Client: The target is a DUF6578 domain-containing protein from Nocardioides: MDALVWVDAYEVQCCGEPFTVGLNVTWPMSGQLNIAAFMELTGADTAASVSMAVDRHARRAEDTVDHTGTVTRIERYRCRHAQGHVVPGTVEVRPIFEADGWEPEEDGVDFVGYLVTLTDIQRAVEG

The starting nanobody is: QVQLVESGGGSAQPGGSLRLSCAVSGSISGIVEMGWFRQAPGKQRELVARIFVANGKTNYADSVKGRFTISRDNGWNTVYLQSNSLKPEDSAVYYCNVADQSGYPPLSVYYWGQGTQVTVSS

Computed backbone of the complex, before any changes:
Amino acid sequence: MDALVWVDAYEVQCCGEPFTVGLNVTWPMSGQLNIAAFMELTGADTAASVSMAVDRHARRAEDTVDHTGTVTRIERYRCRHAQGHVVPGTVEVRPIFEADGWEPEEDGVDFVGYLVTLTDIQRAVEG
Amino acid sequence: QVQLVESGGGSAQPGGSLRLSCAVSGSISGIVEMGWFRQAPGKQRELVARIFVANGKTNYADSVKGRFTISRDNGWNTVYLQSNSLKPEDSAVYYCNVADQSGYPPLSVYYWGQGTQVTVSS
Repeated sequence: MDALVWVDAYEVQCCGEPFTVGLNVTWPMSGQLNIAAFMELTGADTAASVSMAVDRHARRAEDTVDHTGTVTRIERYRCRHAQGHVVPGTVEVRPIFEADGWEPEEDGVDFVGYLVTLTDIQRAVEG
Repeated sequence: QVQLVESGGGSAQPGGSLRLSCAVSGSISGIVEMGWFRQAPGKQRELVARIFVANGKTNYADSVKGRFTISRDNGWNTVYLQSNSLKPEDSAVYYCNVADQSGYPPLSVYYWGQGTQVTVSS
């Protein structure tokens, strides 16, 4: 079963590891998403399909659950912001093979994160 | 809902120092990251330094490592950039920014200041 998972730039840059297409990952994830917020960034169809987001900073341990899965697609998201909102028409989406969180600052837009497709997603057993 | 005001820019001689400040006001409890970027004429805006609220970790552009230091007050109401050993190449408009997740965790949105000019004599 495939899942679309958001990996915010903050999560990778602060506290994450690089990842690539084909890698098996184990990530702490939250299913409590504000879909309206994702609509500004991804558009309505994609926002409705995002199932979880990586969250290494949840205030309560029970608010996230580790999941394993295999990375099959990575899309890098960049956009401009004005007063905390995405500027319309500025969202750039690019499929990439390798994500390290340190995207080039070539055009002065904000790197906001990755939308990652995972296959064979499963809740990890405690251990 | 977040406002950023930079100050402390100005002119300097090569080898000199400036301390930039960014006053952060409004709803700051959801801010996860603060940073400084710069843009010189004809160039793209580039990262200078960032600091993460959760753990205090910092990242610096290679061009400023060892010369610039990002810091903050205890309440995260002000972020600073101590800019030492200034070079003409450091001349740019310096912007502070913050990443905020208060409305949409774990999705960050960004706020930017208006910028402050730093000019280092050639």

Consultant: All the structures and outcomes here are computed; none is measured.

Client: Numbering each chain sequentially, the first step changes the binder's phenylalanine 52 to leucine and tyrosine 111 to leucine. Phe52, in CDR2, rests against target Tyr10, Gln13 and Cys14; Tyr111, in CDR3, against target Gln83 and Gly84. What is your verdict: a help, a hindrance, or neither?

Consultant: A large predicted hindrance. Leu52 loses Gln13, and Leu111 only grazes Gly84. The leucines probably cover less surface than the flat rings.

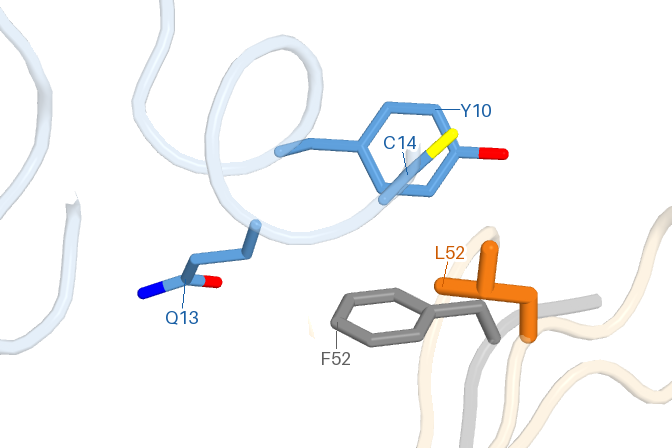
Phenylalanine 52 to leucine beside target Tyr10, Gln13 and Cys14, with the old side chain gray, the new orange and the target blue. Only one of the repeated predictions is pictured each time, with dashes for its possible hydrogen bonds; the text counts only contacts that most of the models share.

Client: CDR3's Pro105 brushes target Gln32. Will proline 105 to asparagine let the binder engage more strongly?

Consultant: No, far less strongly in the prediction, with no reliable placement. So light a contact hardly explains that; proline may be steadying this version of the loop.

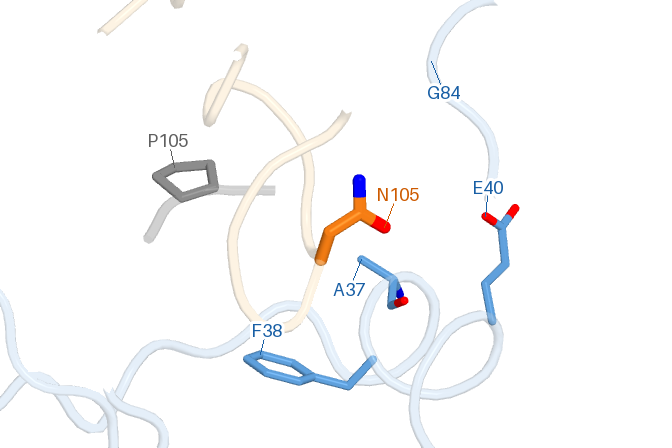
Proline 105 to asparagine, overlaid on the incumbent's pose, near target Ala37, Phe38, Glu40 and Gly84.

Client: Take asparagine 55 to leucine, proline 106 to leucine, serine 108 to asparagine and tyrosine 111 to asparagine. Besides Tyr111's contacts, Asn55 skims target Cys14 and Cys15, Pro106 meets Ala53, and Ser108 hydrogen-bonds to Asp8. How does recognition alter?

Consultant: Predicted recognition worsens greatly, and the arrangement becomes uncertain. Disturbing the Asp8 bonds could contribute, but no substitution is isolated.

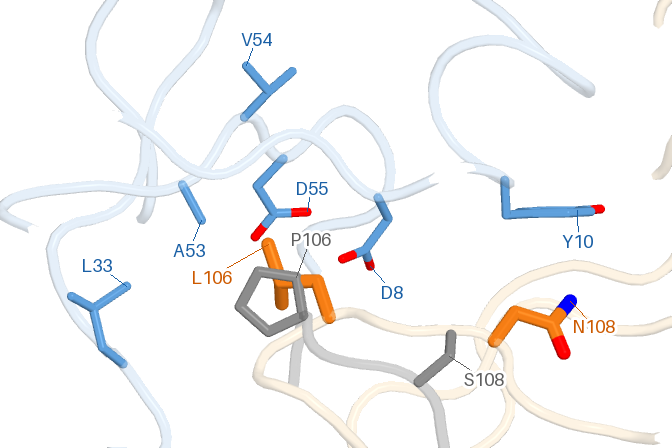
Proline 106 to leucine and serine 108 to asparagine, near target Asp8, Tyr10 and Ala53.

Client: Would asparagine 97 to isoleucine with tyrosine 104 to histidine be a gain or a loss? In CDR3, Asn97 has no lasting contact, while Tyr104 lies against target Asn34 and Ala37.

Consultant: A large predicted loss, without a dependable docking. Histidine offers less surface, though Asn97 might instead matter by supporting the loop.

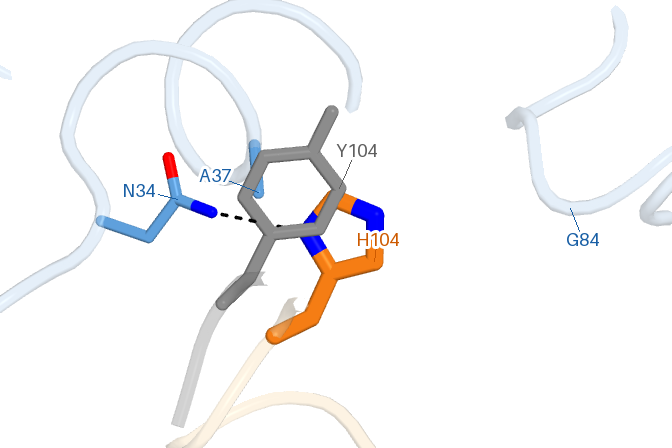
Tyrosine 104 to histidine, near target Asn34, Ala37 and Gly84.

Client: CDR1's Val32 touches target Tyr10, and Pro106 touches Ala53. With valine 32 to histidine and proline 106 to serine, is binding less or more avid than the incumbent's?

Consultant: Far less avid, as modelled, with no clear fit. Histidine may crowd Tyr10, or serine may loosen CDR3.

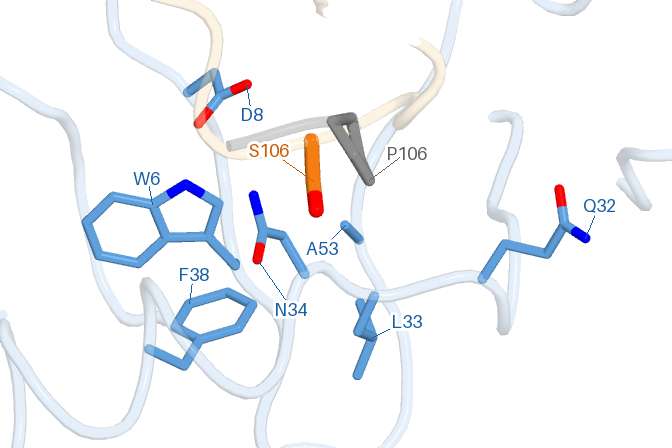
Proline 106 to serine, near target Trp6, Phe38 and Ala53.

Client: Is combining phenylalanine 52 to proline, tyrosine 104 to methionine, proline 106 to serine and tyrosine 111 to arginine harmful or helpful? The originals touch the target around Tyr10, Asn34, Ala53 and Gln83, respectively.

Consultant: Very harmful, apparently: the prediction settles on no position. Three aromatic rings go at once, and proline may distort the CDR2 backbone.

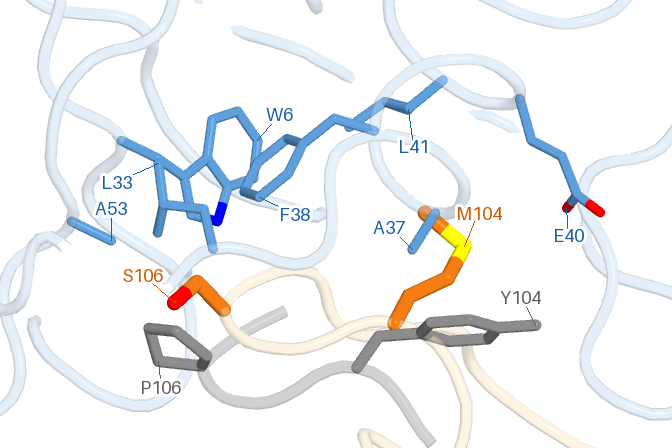
Tyrosine 104 to methionine and proline 106 to serine, overlaid on the incumbent's pose, near target Trp6, Ala37 and Phe38.

Client: Your verdict on valine 32 to isoleucine, alanine 54 to threonine, proline 106 to methionine and valine 109 to lysine? Val32 meets target Tyr10, Ala54 grazes Tyr10 and His57, Pro106 meets Ala53, and Val109 meets His81 and Gly84.

Consultant: A major predicted hindrance, leaving the placement unresolved. Every side chain grows, so crowding is plausible.

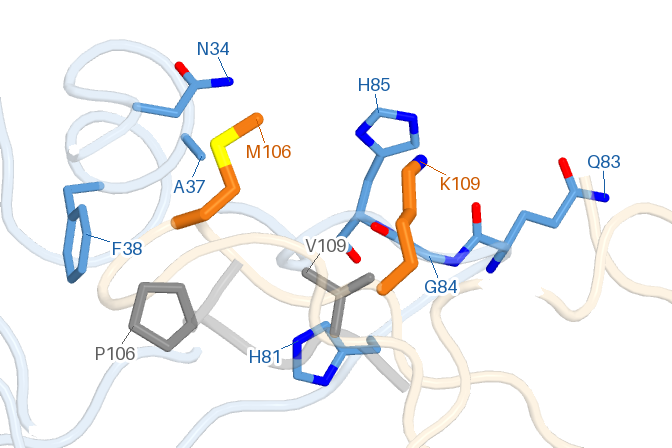
Proline 106 to methionine and valine 109 to lysine, overlaid on the incumbent's pose, near target Phe38, His81 and Gly84.

Client: Will valine 53 to serine with tyrosine 110 to phenylalanine strengthen engagement? Val53 has no regular contact. Tyr110 sits against target His81, Asp110 and Val112, and hydrogen-bonds to Phe111's backbone.

Consultant: Yes, predicted engagement is stronger, and this becomes the incumbent. Phe110 keeps those three neighbours without the hydrogen bond, suggesting the ring matters more than the hydroxyl. Ser53 makes no steady contact, and binder Trp112 loses packing with target Asp110. The contacts don't explain the gain.

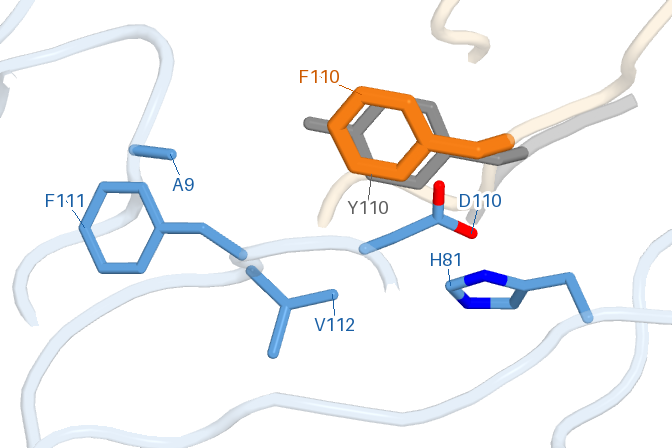
Tyrosine 110 to phenylalanine, near target His81, Asp110, Phe111 and Val112.

Client: How do arginine 50 to leucine and tyrosine 111 to serine alter recognition? Arg50 hydrogen-bonds to target Gln13; Tyr111 covers Gln83 and Gly84.

Consultant: Modelled recognition worsens sharply, with no trustworthy orientation. Leucine cannot supply that bond, and serine is probably too small to replace the ring.

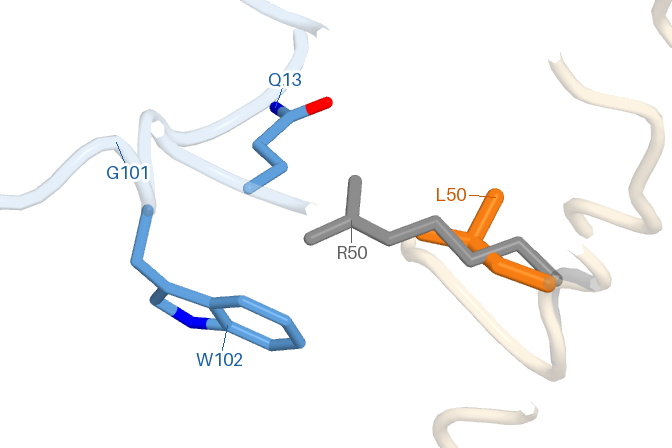
Arginine 50 to leucine, overlaid on the incumbent's pose, near target Gln13, Gly101 and Trp102.

Client: CDR1's Glu33 just reaches target Gln13. Would glutamate 33 to methionine be a gain or a loss?

Consultant: A predicted gain, and it is carried forward. Met33 has no steady contact, but binder Ala54 now meets target His57 and binder Lys57 bonds to Gln13's backbone, while Arg50 loses its Gln13 bond. Removing a negative charge may suit this acidic target.

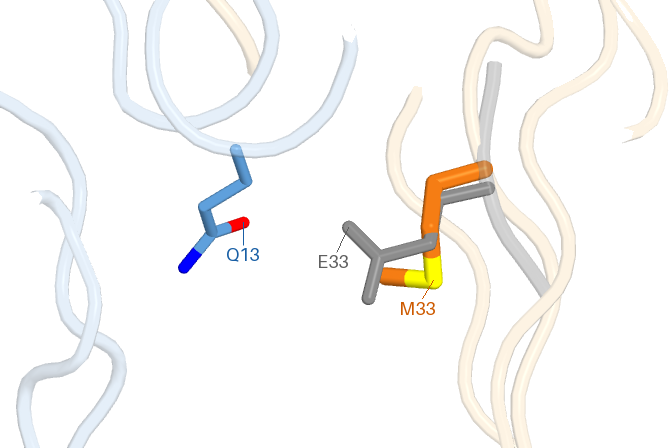
Glutamate 33 to methionine, beside target Gln13.

Client: Phe52 still touches target Tyr10, Gln13 and Cys14, and Tyr111 touches Gln83 and Gly84. Do phenylalanine 52 to histidine and tyrosine 111 to tryptophan make binding less or more avid?

Consultant: Less avid, by prediction. Trp111 keeps both partners, but His52 keeps only Gln13, and binder Lys57 loses its bond to target Cys14's backbone. New contacts elsewhere apparently cannot compensate. The smaller, more polar ring at 52 is the likelier cause.

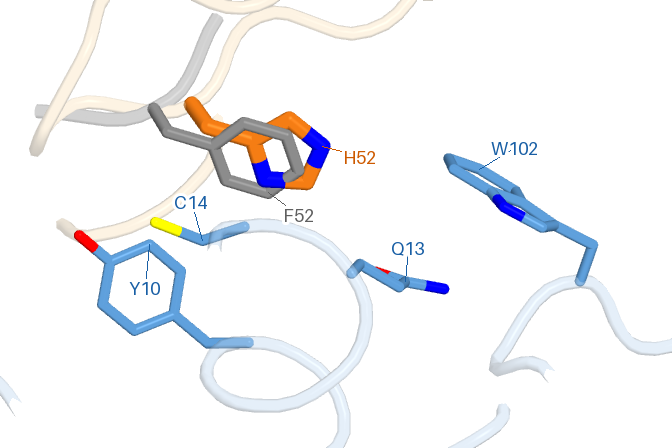
Phenylalanine 52 to histidine, near target Tyr10, Gln13, Cys14 and Trp102.

Client: Pro105 still brushes target Gln32. On this incumbent, is proline 105 to asparagine harmful or helpful?

Consultant: Neither, apparently: predicted binding is about level, so the incumbent stays. Asn105 meets target Asn34, and binder Pro106 trades Asp55 for Leu33. This substitution was costly earlier, so its effect seems to depend on the surrounding sequence.

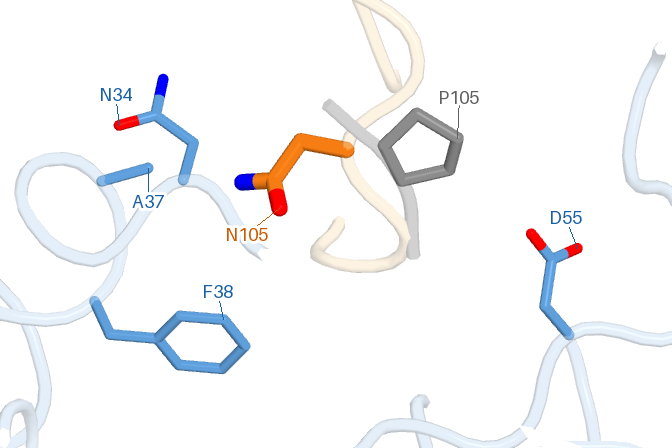
Proline 105 to asparagine, near target Asn34, Ala37, Phe38 and Asp55.

Client: Your verdict on valine 32 to tyrosine, phenylalanine 52 to leucine, phenylalanine 110 to arginine and tyrosine 111 to asparagine? The first two originals share target Tyr10; Phe110 touches His81 and Asp110, and Tyr111 touches Gln83 and Gly84.

Consultant: A severe predicted hindrance, with the docking in doubt. Arginine might seem suited to Asp110, but losing three contacting rings probably outweighs any attraction.

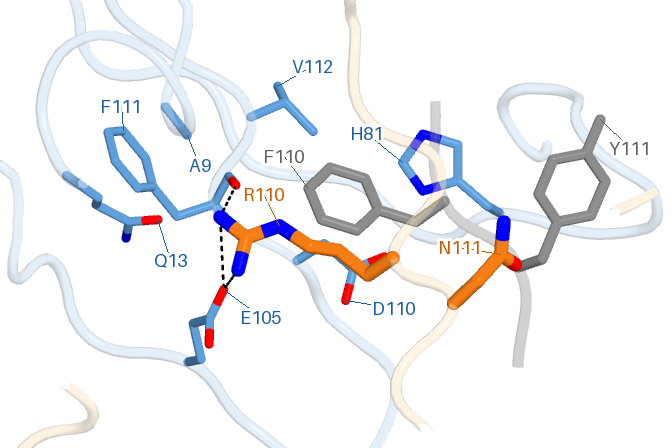
Phenylalanine 110 to arginine and tyrosine 111 to asparagine, near target His81, Asp110 and Val112.

Client: Arg50 now forms a salt bridge with target Glu105, and Ser108 bonds to Asp8 through backbone and side chain. Will arginine 50 to tyrosine with serine 108 to asparagine strengthen engagement?

Consultant: No, it is predicted to be much weaker, with no settled geometry. Tyrosine removes the charge pairing, and asparagine may be too long for serine's bonding arrangement.

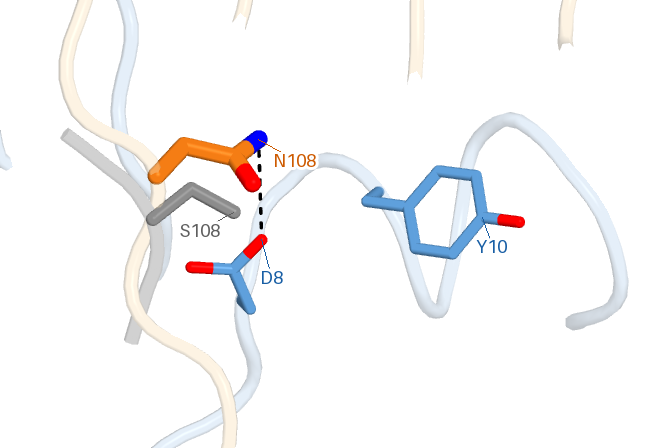
Serine 108 to asparagine, near target Asp8 and Tyr10.

Client: How do lysine 57 to glycine, leucine 107 to arginine, valine 109 to alanine and tyrosine 111 to isoleucine alter recognition? Lys57 bonds to the target backbone at Gln13 and Cys14. Leu107 nestles among Trp6, Ala37 and Phe38, while Val109 and Tyr111 flank Gly84.

Consultant: Computed recognition worsens greatly, and no placement is convincing. A charge in Leu107's hydrophobic patch looks unfavorable, though the other three also give up bonding or bulk.

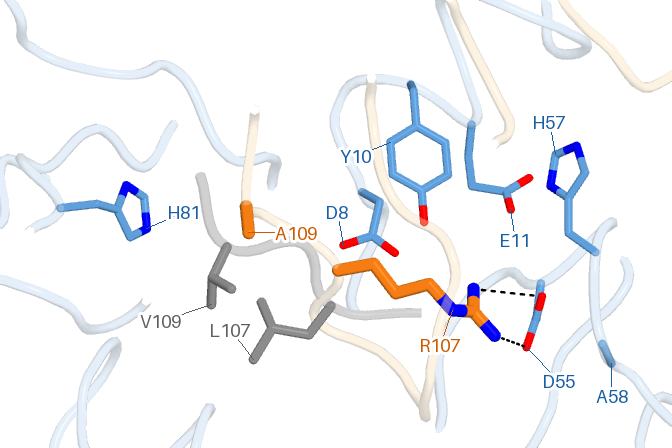
Leucine 107 to arginine and valine 109 to alanine, with target Asp8, Tyr10 and His81.

Client: CDR3's Gln101 lightly touches target Asp8 and Tyr10. Would glutamine 101 to proline be a gain or a loss?

Consultant: A predicted loss. Pro101 makes no steady contact. Binder Pro105 gains target Leu33, but Ala54 loses His57 and Pro106 loses Ala53. Proline may bend the loop and shift the fit.

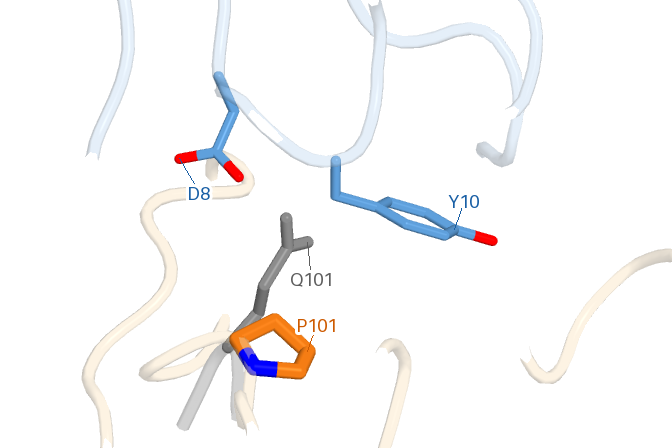
Glutamine 101 to proline, near target Asp8 and Tyr10.

Client: Consider alanine 99 to glycine, tyrosine 104 to aspartate, proline 105 to asparagine and proline 106 to serine. Ala99 has no consistent contact, Tyr104 now only grazes target Asn34, Pro105 skims Gln32, and Pro106 meets Ala53 and Asp55. Less or more avid?

Consultant: More avid, as predicted, giving a new incumbent. Asp104 sits against Asn34 and Ser106's backbone bonds to target Trp6; Gly99 and Asn105 have no steady partners. Binder Met33 gains target Tyr10, Arg45 gains Asp107, and Arg50 regains its Gln13 bond. Unlike proline, serine has a backbone NH to donate, which may help. Yet Ser106 also appears in two losing variants, so the credit belongs to the combination.

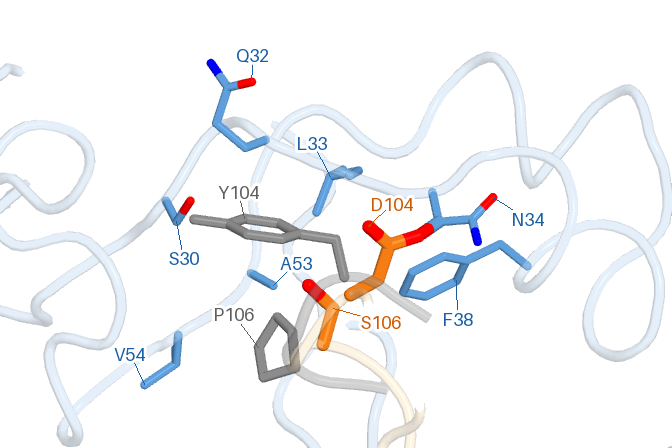
Proline 106 to serine and tyrosine 104 to aspartate, near target Leu33, Asn34, Phe38 and Ala53.

Client: Is combining aspartate 104 to tyrosine, asparagine 105 to tryptophan, valine 109 to proline and tyrosine 111 to tryptophan harmful or helpful? Asp104 touches target Asn34, Asn105 nothing steadily, Val109 His81 and Gly84, and Tyr111 Gln83 and Gly84.

Consultant: Very harmful, apparently, with no credible predicted complex. The larger rings may crowd the loop, and proline may strain it beside Ser108's bonds.

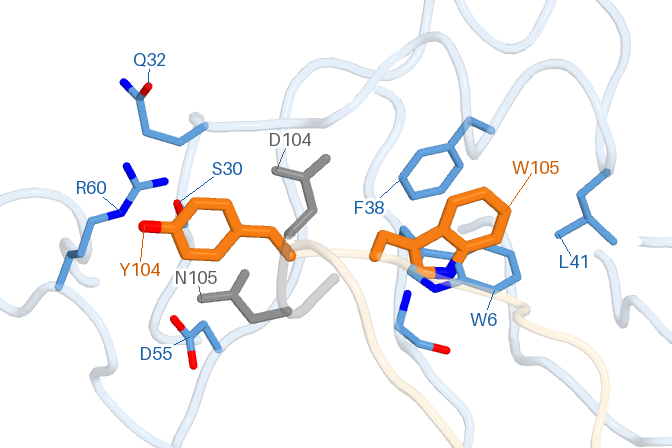
Aspartate 104 to tyrosine and asparagine 105 to tryptophan, overlaid on the incumbent's pose, near target Trp6, Gln32 and Phe38.

Client: Which design comes out best?

Consultant: The incumbent carrying Met33, Ser53, Gly99, Asp104, Asn105, Ser106 and Phe110. Its predicted binding is far better than the starting design's, and its interface is modelled confidently: QVQLVESGGGSAQPGGSLRLSCAVSGSISGIVMMGWFRQAPGKQRELVARIFSANGKTNYADSVKGRFTISRDNGWNTVYLQSNSLKPEDSAVYYCNVGDQSGDNSLSVFYWGQGTQVTVSS

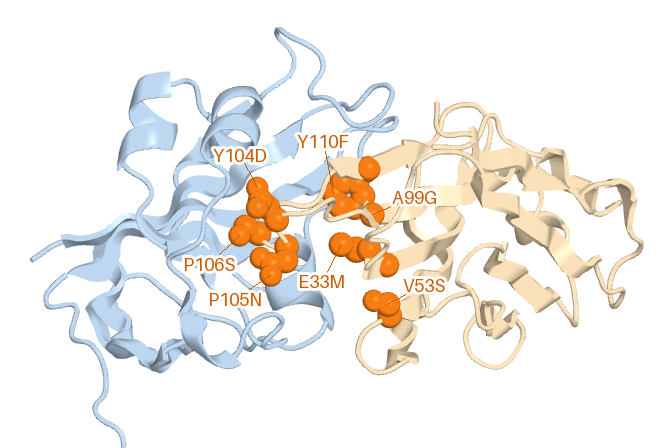
The final complex, target pale blue and binder pale orange, with side chains that differ from the start as orange spheres.

Client: What does this target want from a binder?

Consultant: The predictions favor an interface built around CDR3: hydrophobic Leu107 against target Trp6, Ala37 and Phe38; small, polar Ser108 and Gln101 bonding to target Asp8; and compact Val109 with aromatic Phe110 and Tyr111 around target His81 to Gly84. A backbone bond from Ser106 to target Trp6 accompanies the reworked loop.

Elsewhere they favor Val32, uncharged Met33 and aromatic Phe52 around target Tyr10, with Arg50 and Lys57 donating hydrogen bonds to target Gln13 and Cys14.

They disfavor proline at 101 and combinations that strip the rings from 52 and 111, replace Arg50 or Ser108, or put charge at 107. Most of these preferences rest on grouped substitutions, and position 105 shows that even a single one can fare differently as the rest of the binder changes.